# Interface replacements in a minibinder against an HTH cro/C1-type protein

Target, an HTH cro/C1-type domain-containing protein from Enterobacterales: MKRSHDTVIINHRLINRQGNTVIGKRLRLARVNVGLTQAELGRQAGIDEESAGARVSQYEKETHAPDFKLVCRFAAVLDVPEAYFYAVDDDLATLILQYHRYKKNNPNSTLLITPQ

Starting minibinder, 73 residues: QSEEEREEENESMRQLIAAIVKDPSRVERYEKKGITMFGGPDEDGETWYLIYAEGNKLHLLIMNKEKFEEEIQ

In silico complex, binder last:
């Protein structure tokens, strides 16, 4: 029997709140954007050279999950906020990157949000 | 702030609004008292967003259409 929770899986809130991971997708996109191979990213993030490419490949395929400390190292190498890797919604991920860029070029700015 | 730095800041603000409203074609540029602003509606046309930098503050205003039209004048 296929999944009996099609409504639950299609339900955007449940899919997002049940921790569907996008780390592999985000990692691959950010890595390709800066032009690094999997081995190069792994090495720069402090993974032993002999296993660096294989481990990054496993993280991108989501057969293994990096711990948060390693995600922070990936974020530093790729120059993206750690939050990017956890934003399941593509639009939120885009917003995170755009604000990161703004903040880099305007490091003393303070964001003020004024709701109605 | 050099002209190049101002252009980078303007492009960043445009991209921020475009990401918020999810459609760059709905983002327009406005000028008020020497301040460049970008803004537009979300998809349903009910919530309007306006962004601008003044000093070291990046302002994001969230309002209805009537208030938005008042704000850009």
């Amino acid at each position: 029997m296929k999944r009996s929770h099609d409504t639950v899986i299609i339900n955007h809130r449940l899919i997002n709140r049940q921790g569907n991971t996008v780390i592999g997708k985000r990692l691959r996109l950010a890595r390709v954007n800066v032009g690094l191979t999997q081995a190069e990213l792994g090495r720069q993030a402090g993974i032993d050279e002999e296993s660096a490419g294989a481990r990054v490949s496993q993280y991108e395929k989501e057969t293994h999950a990096p711990d948060f400390k390693l995600v922070c190292r990936f974020a530093a190498v790729l120059d993206v906020p750690e939050a990017y890797f956890y934003a399941v919604d593509d639009d939120l991920a885009t917003l995170i990157l755009q604000y990161h860029r703004y903040k880099k070029n305007n490091p003393n700015s303070t964001l003020l949000i004024t709701p109605q | 702030q050099s002209e190049e730095e101002r252009e980078e800041e303007n492009e960043s603000m445009r991209q921020l609004i475009a990401a918020i409203v999810k459609d760059p074609s709905r983002v327009e540029r406005y000028e008020k008292k020497g301040i460049t602003m970008f803004g537009g509606p979300d998809e349903d046309g009910e919530t309007w967003y306006l962004i601008y930098a003044e000093g070291n503050k990046l302002h994001l205003l969230i309002m209805n259409k009537e208030k938005f039209e008042e704000e850009i004048q």

The site comprises a target helix bearing D91, L95, Q98, Y99 and Y102, the loop after it, and a strand from T110 to T114 that leads into P115 and Q116. The binder lays helix 1 against the target helix and pairs strand 4 with the target strand through backbone hydrogen bonds. Below, residues numbered 91 and higher are the target's, and all others are the binder's.

Structures and binding effects are model predictions, so experiments might show otherwise. Each variant is built on the current lead, initially the starting design, and its replacements carry forward only if it becomes the new lead.

## E9H+N56D+L58Y

Binder E9 lies against target Y102 and hydrogen bonds to it, while N56 bonds to the backbone of N108 and T110. L58 touches Y102 and L111 and pairs with the target strand. When binding is modelled for this variant, the result is a loss relative to the starting design.

The binder can no longer be placed reliably. Tyrosine may be too bulky for position 58, but the replacements cannot be judged separately.

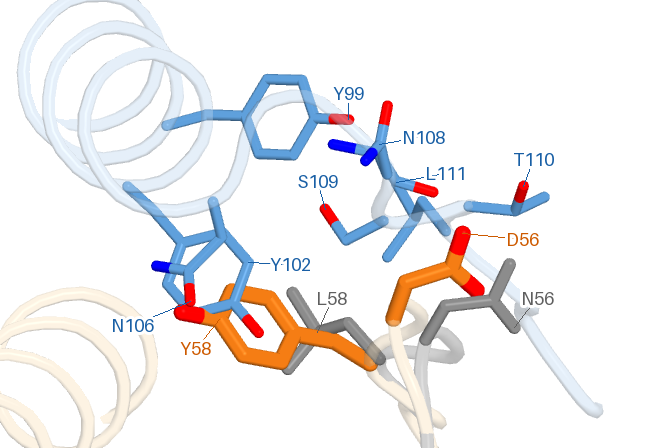
L58Y and N56D overlaid on the earlier design's pose near Y102, N108 and L111, with old side chains gray, new ones orange and target residues blue. Here and below, any dashes link polar atoms that lie close in one sampled model; only those that persist from model to model count as bonds in the text.

## I20S+K22N+H59V

I20 rests on target L95, K22 forms a salt bridge with D91, and H59 grazes L112. Predicted target engagement is reduced relative to the current lead.

No dependable bound arrangement emerges. Giving up both a nonpolar contact and a charge pair plausibly loosens this end of helix 1.

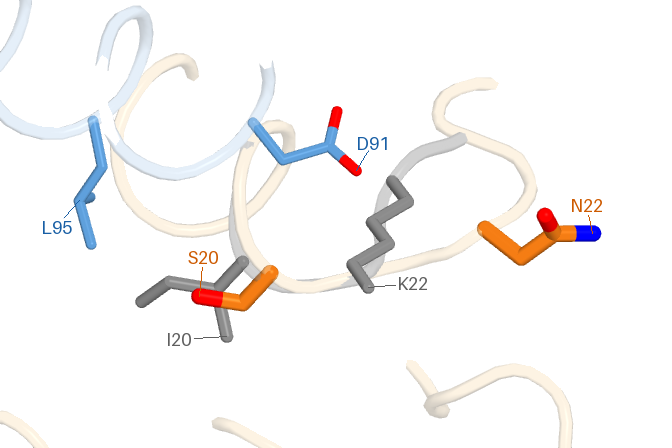
I20S and K22N overlaid on the earlier design's pose, beside target D91 and L95.

## E9N+L61K

E9 hydrogen bonds to target Y102, and L61 on strand 4 leans on T114. For the binder carrying E9N+L61K, predicted association is strongly favored, and it becomes the current lead.

N9 stays against Y102 and hydrogen bonds to N105 and N106, while K61 only brushes T114. Elsewhere Q1 gains a bond to N106, A19 reaches T94, L16 trades Y102 for L95, and N56 loses its bond to N108. A short amide that both donates and accepts hydrogen bonds seems suited to the target's asparagines, although K61 may share the credit.

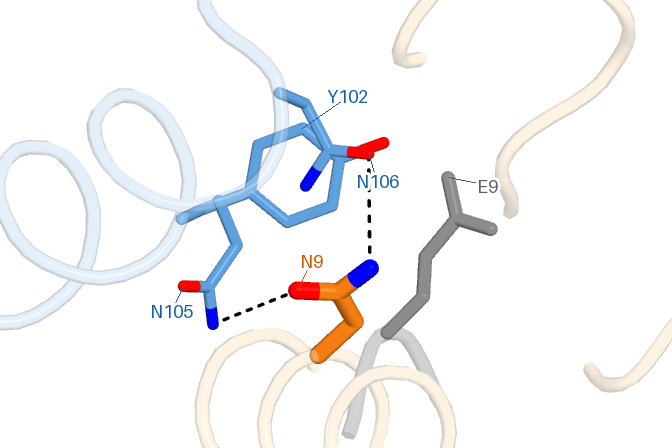
E9N with target Y102, N105 and N106.

## M13L+K33D+K61I

M13 contacts target Y102, loop residue K33 has no steady partner on the target, and K61 skims T114. Swap in these replacements and the binder is predicted to bind far more weakly.

The new residues make much the same contacts, but the hydrogen bonds from Q1 to N106 and from N9 to N105 disappear. A small shift of helix 1 could be responsible.

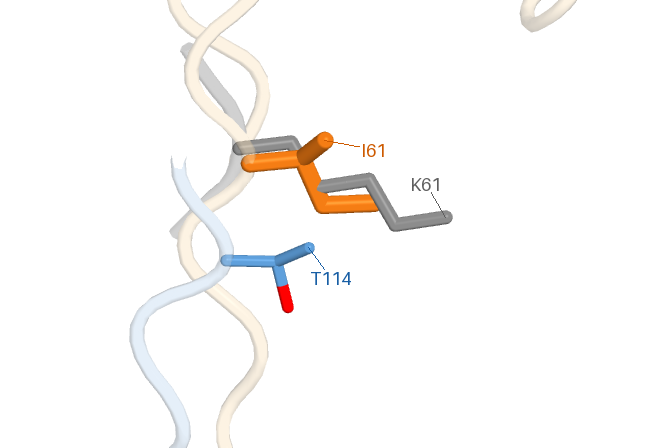
K61I beside target T114.

## N9H+N64M

N9 touches target Y102 and bonds to N105 and N106, while N64 lightly meets Q116. For predicted binding, N9H+N64M is very harmful.

H9 bonds to Y102 instead of the asparagines, and M64 makes no lasting contact. Q1 and E8 also lose their bonds to N106 and N105, respectively. The larger ring likely disrupts this polar network, and restored contacts at L16 and N56 do not appear to compensate.

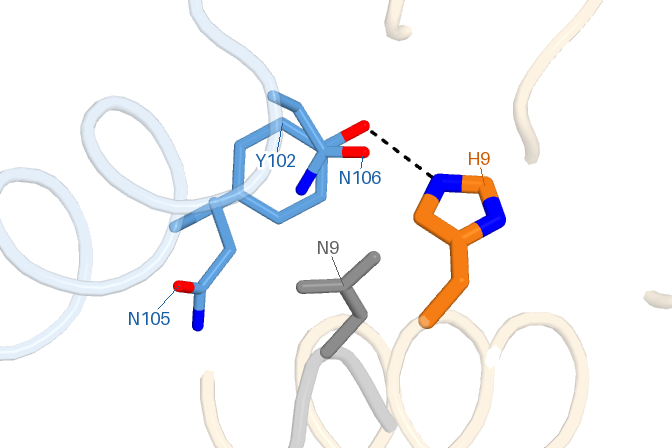
N9H among target Y102, N105 and N106.

## N9R+A19F

N9 bonds to the target's two asparagines, and A19 sits against T94 and L95 farther along the helix. According to the prediction, N9R+A19F probably impairs binding.

R9 touches Y102 and N106 without the hydrogen bonds, and Q1 loses its bond too. F19 contacts T94 and Q98 but leaves L95. Both side chains may be too large to preserve the earlier fit.

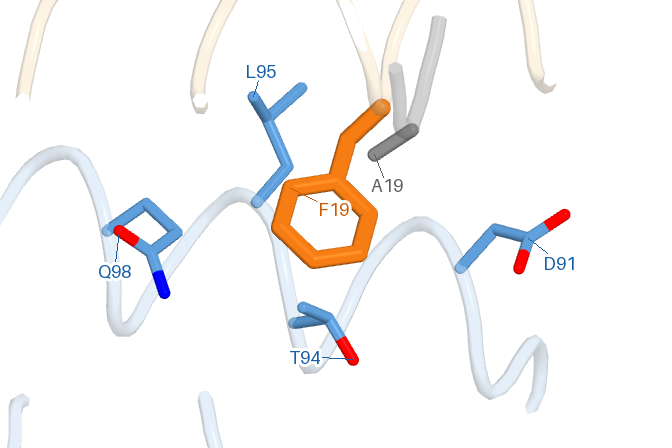
A19F with target D91, T94, L95 and Q98.

## S12R+A53M

S12 lies against target Y102, which A53 on strand 3 just reaches. Modelled binding for this variant shows a large loss relative to the current lead.

The complex has no trustworthy pose. Two long side chains replacing small ones may crowd Y102, and arginine could also be repelled by target R101.

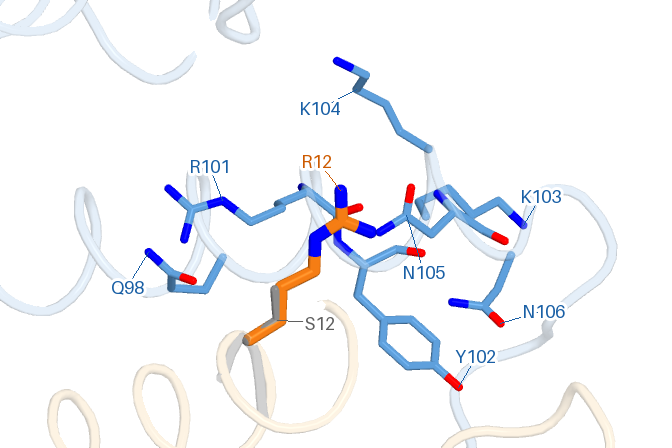
S12R overlaid on the earlier design's pose, near target Q98, R101, Y102 and N105.

## S12I+K22G

S12 contacts only target Y102, and K22 in the loop after helix 1 touches D91. Predicted target engagement improves, making this variant the current lead.

I12 spans Q98, R101 and Y102, while G22 keeps only a faint contact with D91. E8 gains a salt bridge to R101, and Q1 loses its bond to N106. Isoleucine probably helps by covering the tyrosine ring and the nonpolar stems of its neighbors, though its effect is not separated from that of K22G.

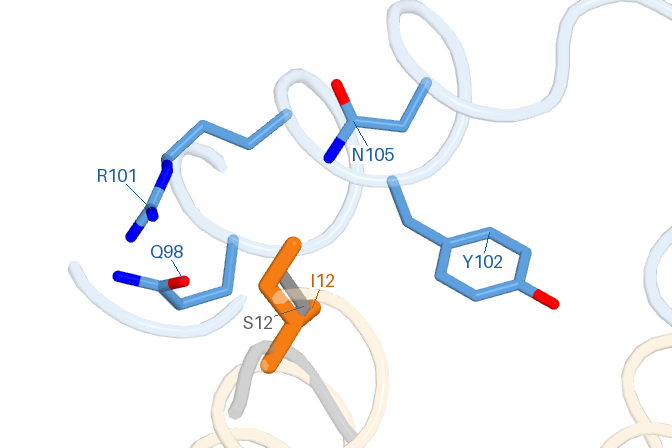
S12I with target Q98, R101, Y102 and N105.

## E8F+L16V+L58M

E8 pairs with target R101 and hydrogen bonds to N105. L16 touches L95 and Q98, and L58 nestles among Y99, Y102 and L111. With these replacements, computed association is strongly disfavored relative to the current lead.

F8 keeps the same neighbors but neither polar interaction. V16 loses Q98, and M58 loses L111 while retaining the backbone pairing. Each position gives something up, so all three may contribute.

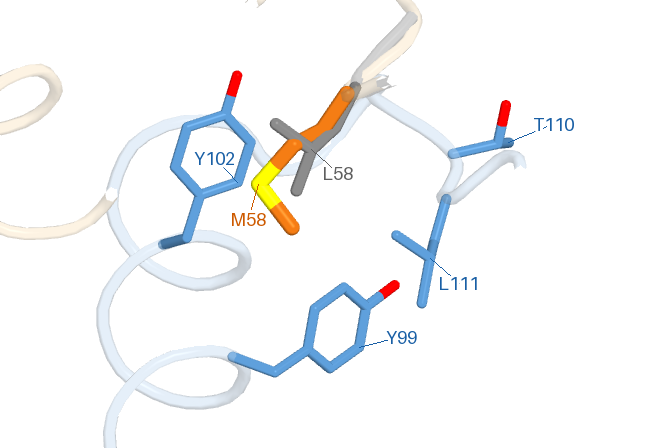
L58M with target Y99, Y102, T110 and L111.

## L16Y+I62Q

L16 sits on target L95 and Q98, while I62 touches P115 and makes backbone bonds with T114 and Q116. Swapping in L16Y+I62Q leaves a much weaker predicted binder.

Its position on the target is uncertain. Tyrosine may overfill the space between the helices, and glutamine may be a poor polar substitute beside the proline ring.

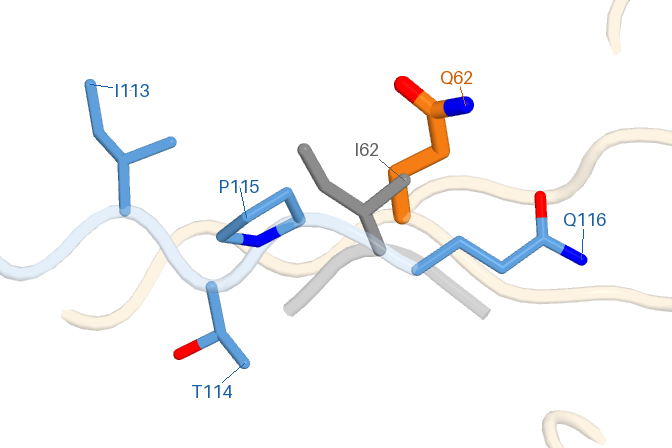
I62Q alongside target I113, T114, P115 and Q116.

## A19L+K61R

A19 now contacts target D91, T94 and L95, and K61 grazes T114. For binding to the target, A19L+K61R is predicted to be harmful.

L19 keeps the same partners and R61 rests more fully on T114, but I20 loses L95. As with the earlier phenylalanine, extra bulk at position 19 may disturb how helix 1 settles around L95.

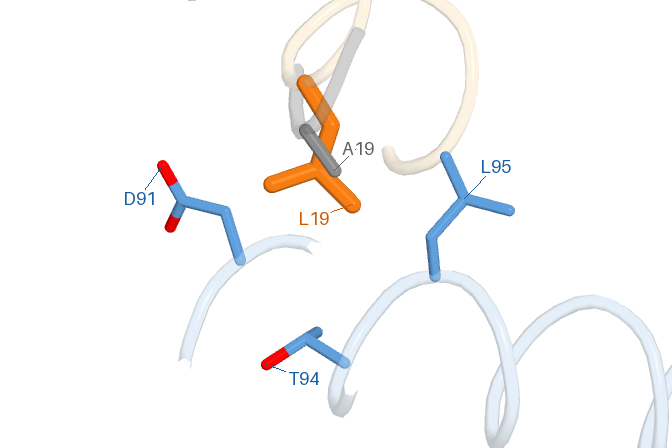
A19L against target D91, T94 and L95.

## I12S+L58I

I12 covers target Q98, R101 and Y102, and L58 meets Y99, Y102 and L111. This pair is expected to impair binding severely.

No reliable placement is found. Serine presumably surrenders the added coverage at position 12. Earlier leads docked with S12, however, so isoleucine's branching near the backbone may also fit poorly at position 58.

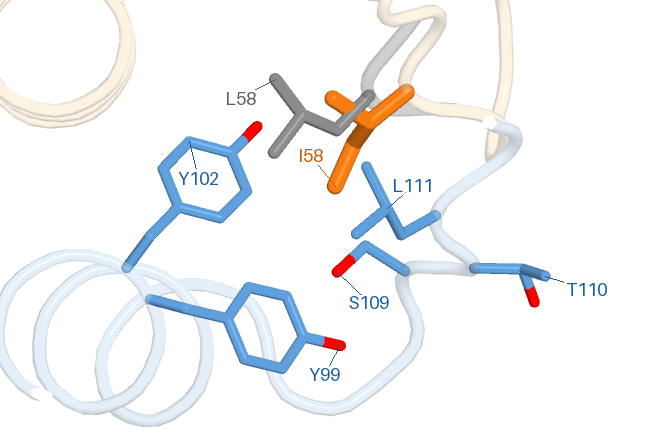
L58I near target Y99, Y102 and L111.

## E8A+I12T+K61T

E8 makes polar contacts with target R101 and N105, I12 spans Q98, R101 and Y102, and K61 brushes T114. The computed result for binding is a large loss against the current lead.

A8 has no stable target contact, T12 keeps only Q98 and Y102, and T61 settles against T114. A19 also loses D91. Releasing R101 from both positions 8 and 12 is a likely cost.

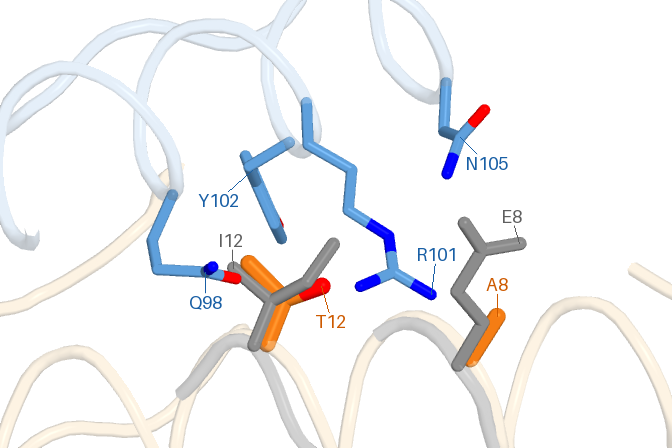
I12T and E8A with target Q98, R101, Y102 and N105.

## L16V+K61Y

L16 bridges target L95 and Q98, while K61 has little contact with T114. Modelled target engagement falls sharply relative to the current lead.

Y61 lies against T114, and V16 again reaches only L95. Both variants containing V16 fare badly, suggesting that valine is too short here, although neither tests it alone.

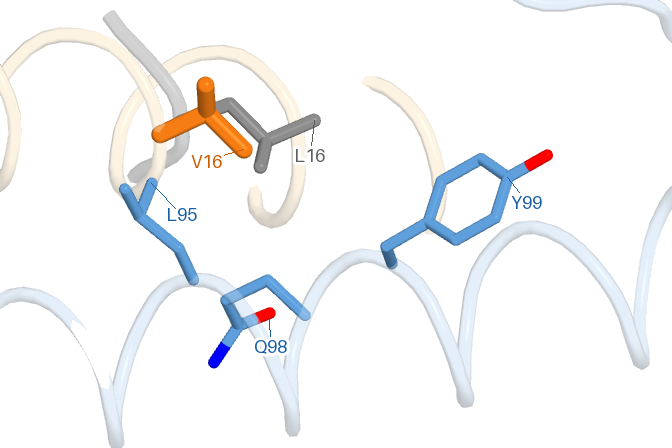
L16V with target L95, Q98 and Y99.

## E5Q+Q15R+L16M

Along helix 1, E5 has no persistent target contact, Q15 touches Q98, and L16 touches L95 and Q98. For the binder carrying these replacements, predicted association is favored, and it takes over as the current lead.

Q5 hydrogen bonds to the backbone of N105, Q1 regains N106, and M16 adds Y99 to the leucine's partners. R15 retains Q98 but brings a positive charge near R101. Methionine's flexible reach and the added hydrogen bonds plausibly outweigh any repulsion, though no single replacement can be credited.

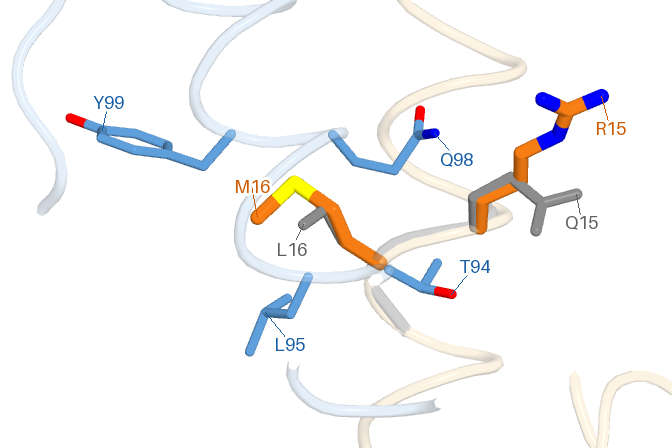
L16M and Q15R with target T94, L95, Q98 and Y99.

## E46K+N56D+N64T

Among these loop residues, E46 has no steady target partner, N56 bonds through its backbone to S109 and T110, and N64 skims Q116. Swap in all three and the binder is predicted to bind about as well as the current lead, which stays in place.

D56 keeps the T110 bond but loses S109, and K61, which rests on T114 in the current lead, loses that packing. Neither K46 nor T64 holds a target contact. These peripheral positions appear tolerant, hinting that N56D was not the main problem in E9H+N56D+L58Y.

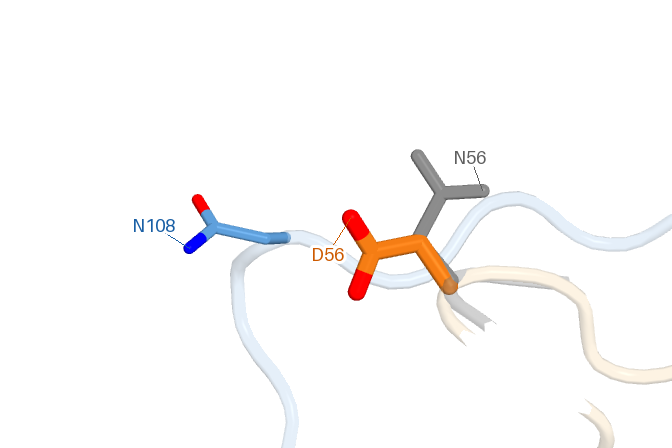
N56D beside target N108.

## Q1M+K33N

Q1 hydrogen bonds to target N106, and K33 makes no consistent contact. For predicted binding, Q1M+K33N is essentially inconsequential, so the current lead is unchanged.

M1 merely grazes N106, and N33 finds no steady partner. The hydrogen bond from the binder's first residue seems dispensable, perhaps because chain ends tend to be mobile.

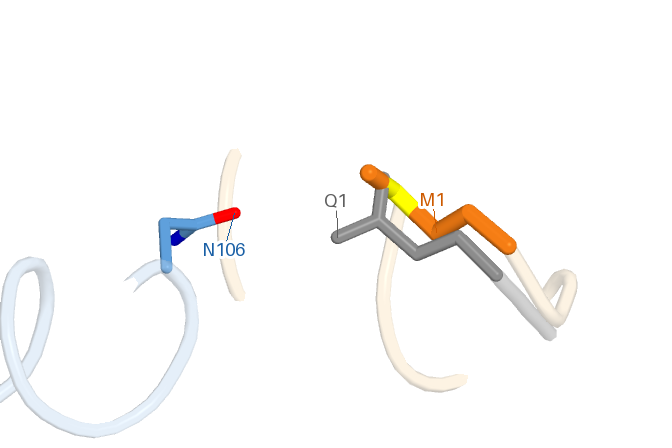
Q1M beside target N106.

## I12E+K61H+M63L

I12 covers target Q98, R101 and Y102, K61 rests on T114, and M63 just reaches Q116. These replacements are predicted to impair binding greatly.

E12 touches R101 and Y102 but loses Q98 and forms no salt bridge. H61 and L63 keep their predecessors' contacts, while M16 gains Y102 and A19 loses D91. Partly burying a carboxylate probably costs more than the nearby arginine repays, though the strand replacements may contribute.

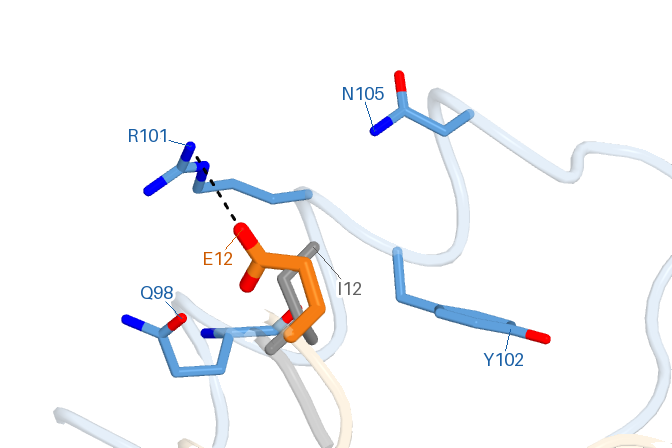
I12E with target Q98, R101, Y102 and N105.

## E5Q+E9N+S12I+Q15R+L16M+K22G+L61K

The best design overall combines E9N+L61K, S12I+K22G and E5Q+Q15R+L16M. It is predicted to bind far better than the starting design, and its interface is modelled with confidence.

Final sequence: QSEEQREENNEIMRRMIAAIVGDPSRVERYEKKGITMFGGPDEDGETWYLIYAEGNKLHLKIMNKEKFEEEIQ

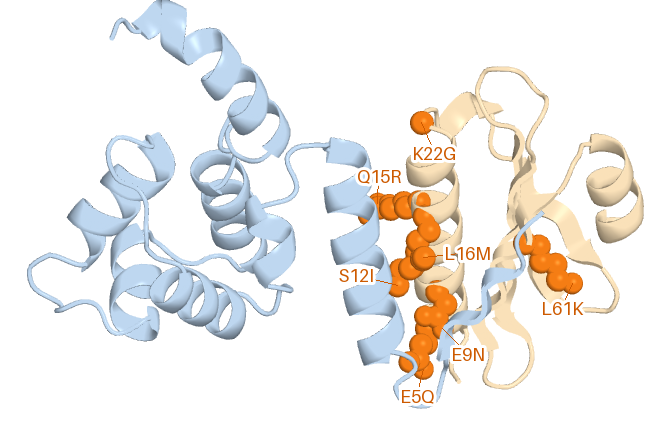
The whole final complex, with the target pale blue, the binder pale orange and side chains that differ from the start as orange spheres.

## What this target wants from a binder

The predictions favor a strand paired with the target from T110 to Q116, with nonpolar side chains along it: L58 among Y99, Y102 and L111, L60 on I113, and I62 on P115. Variants with tyrosine, methionine or isoleucine at 58, or glutamine at 62, all lose ground. So does every variant that replaces K61, which its modest contact with T114 does not explain. Because replacements always come in groups, each positional preference is an inference.

On helix 1, the predictions favor polar residues toward the N-terminus: asparagine at 9 for target N105 and N106, glutamate at 8 near R101 and N105, and possibly glutamine at 5. Farther along they favor a closely fitted nonpolar face, with isoleucine at 12 against Y102, methionine at 16 reaching L95 and Y99, a small alanine at 19, and isoleucine at 20 on L95. They argue against histidine or arginine at 9, nonpolar residues at 8, polar or charged residues at 12, valine or tyrosine at 16, and added bulk at 19.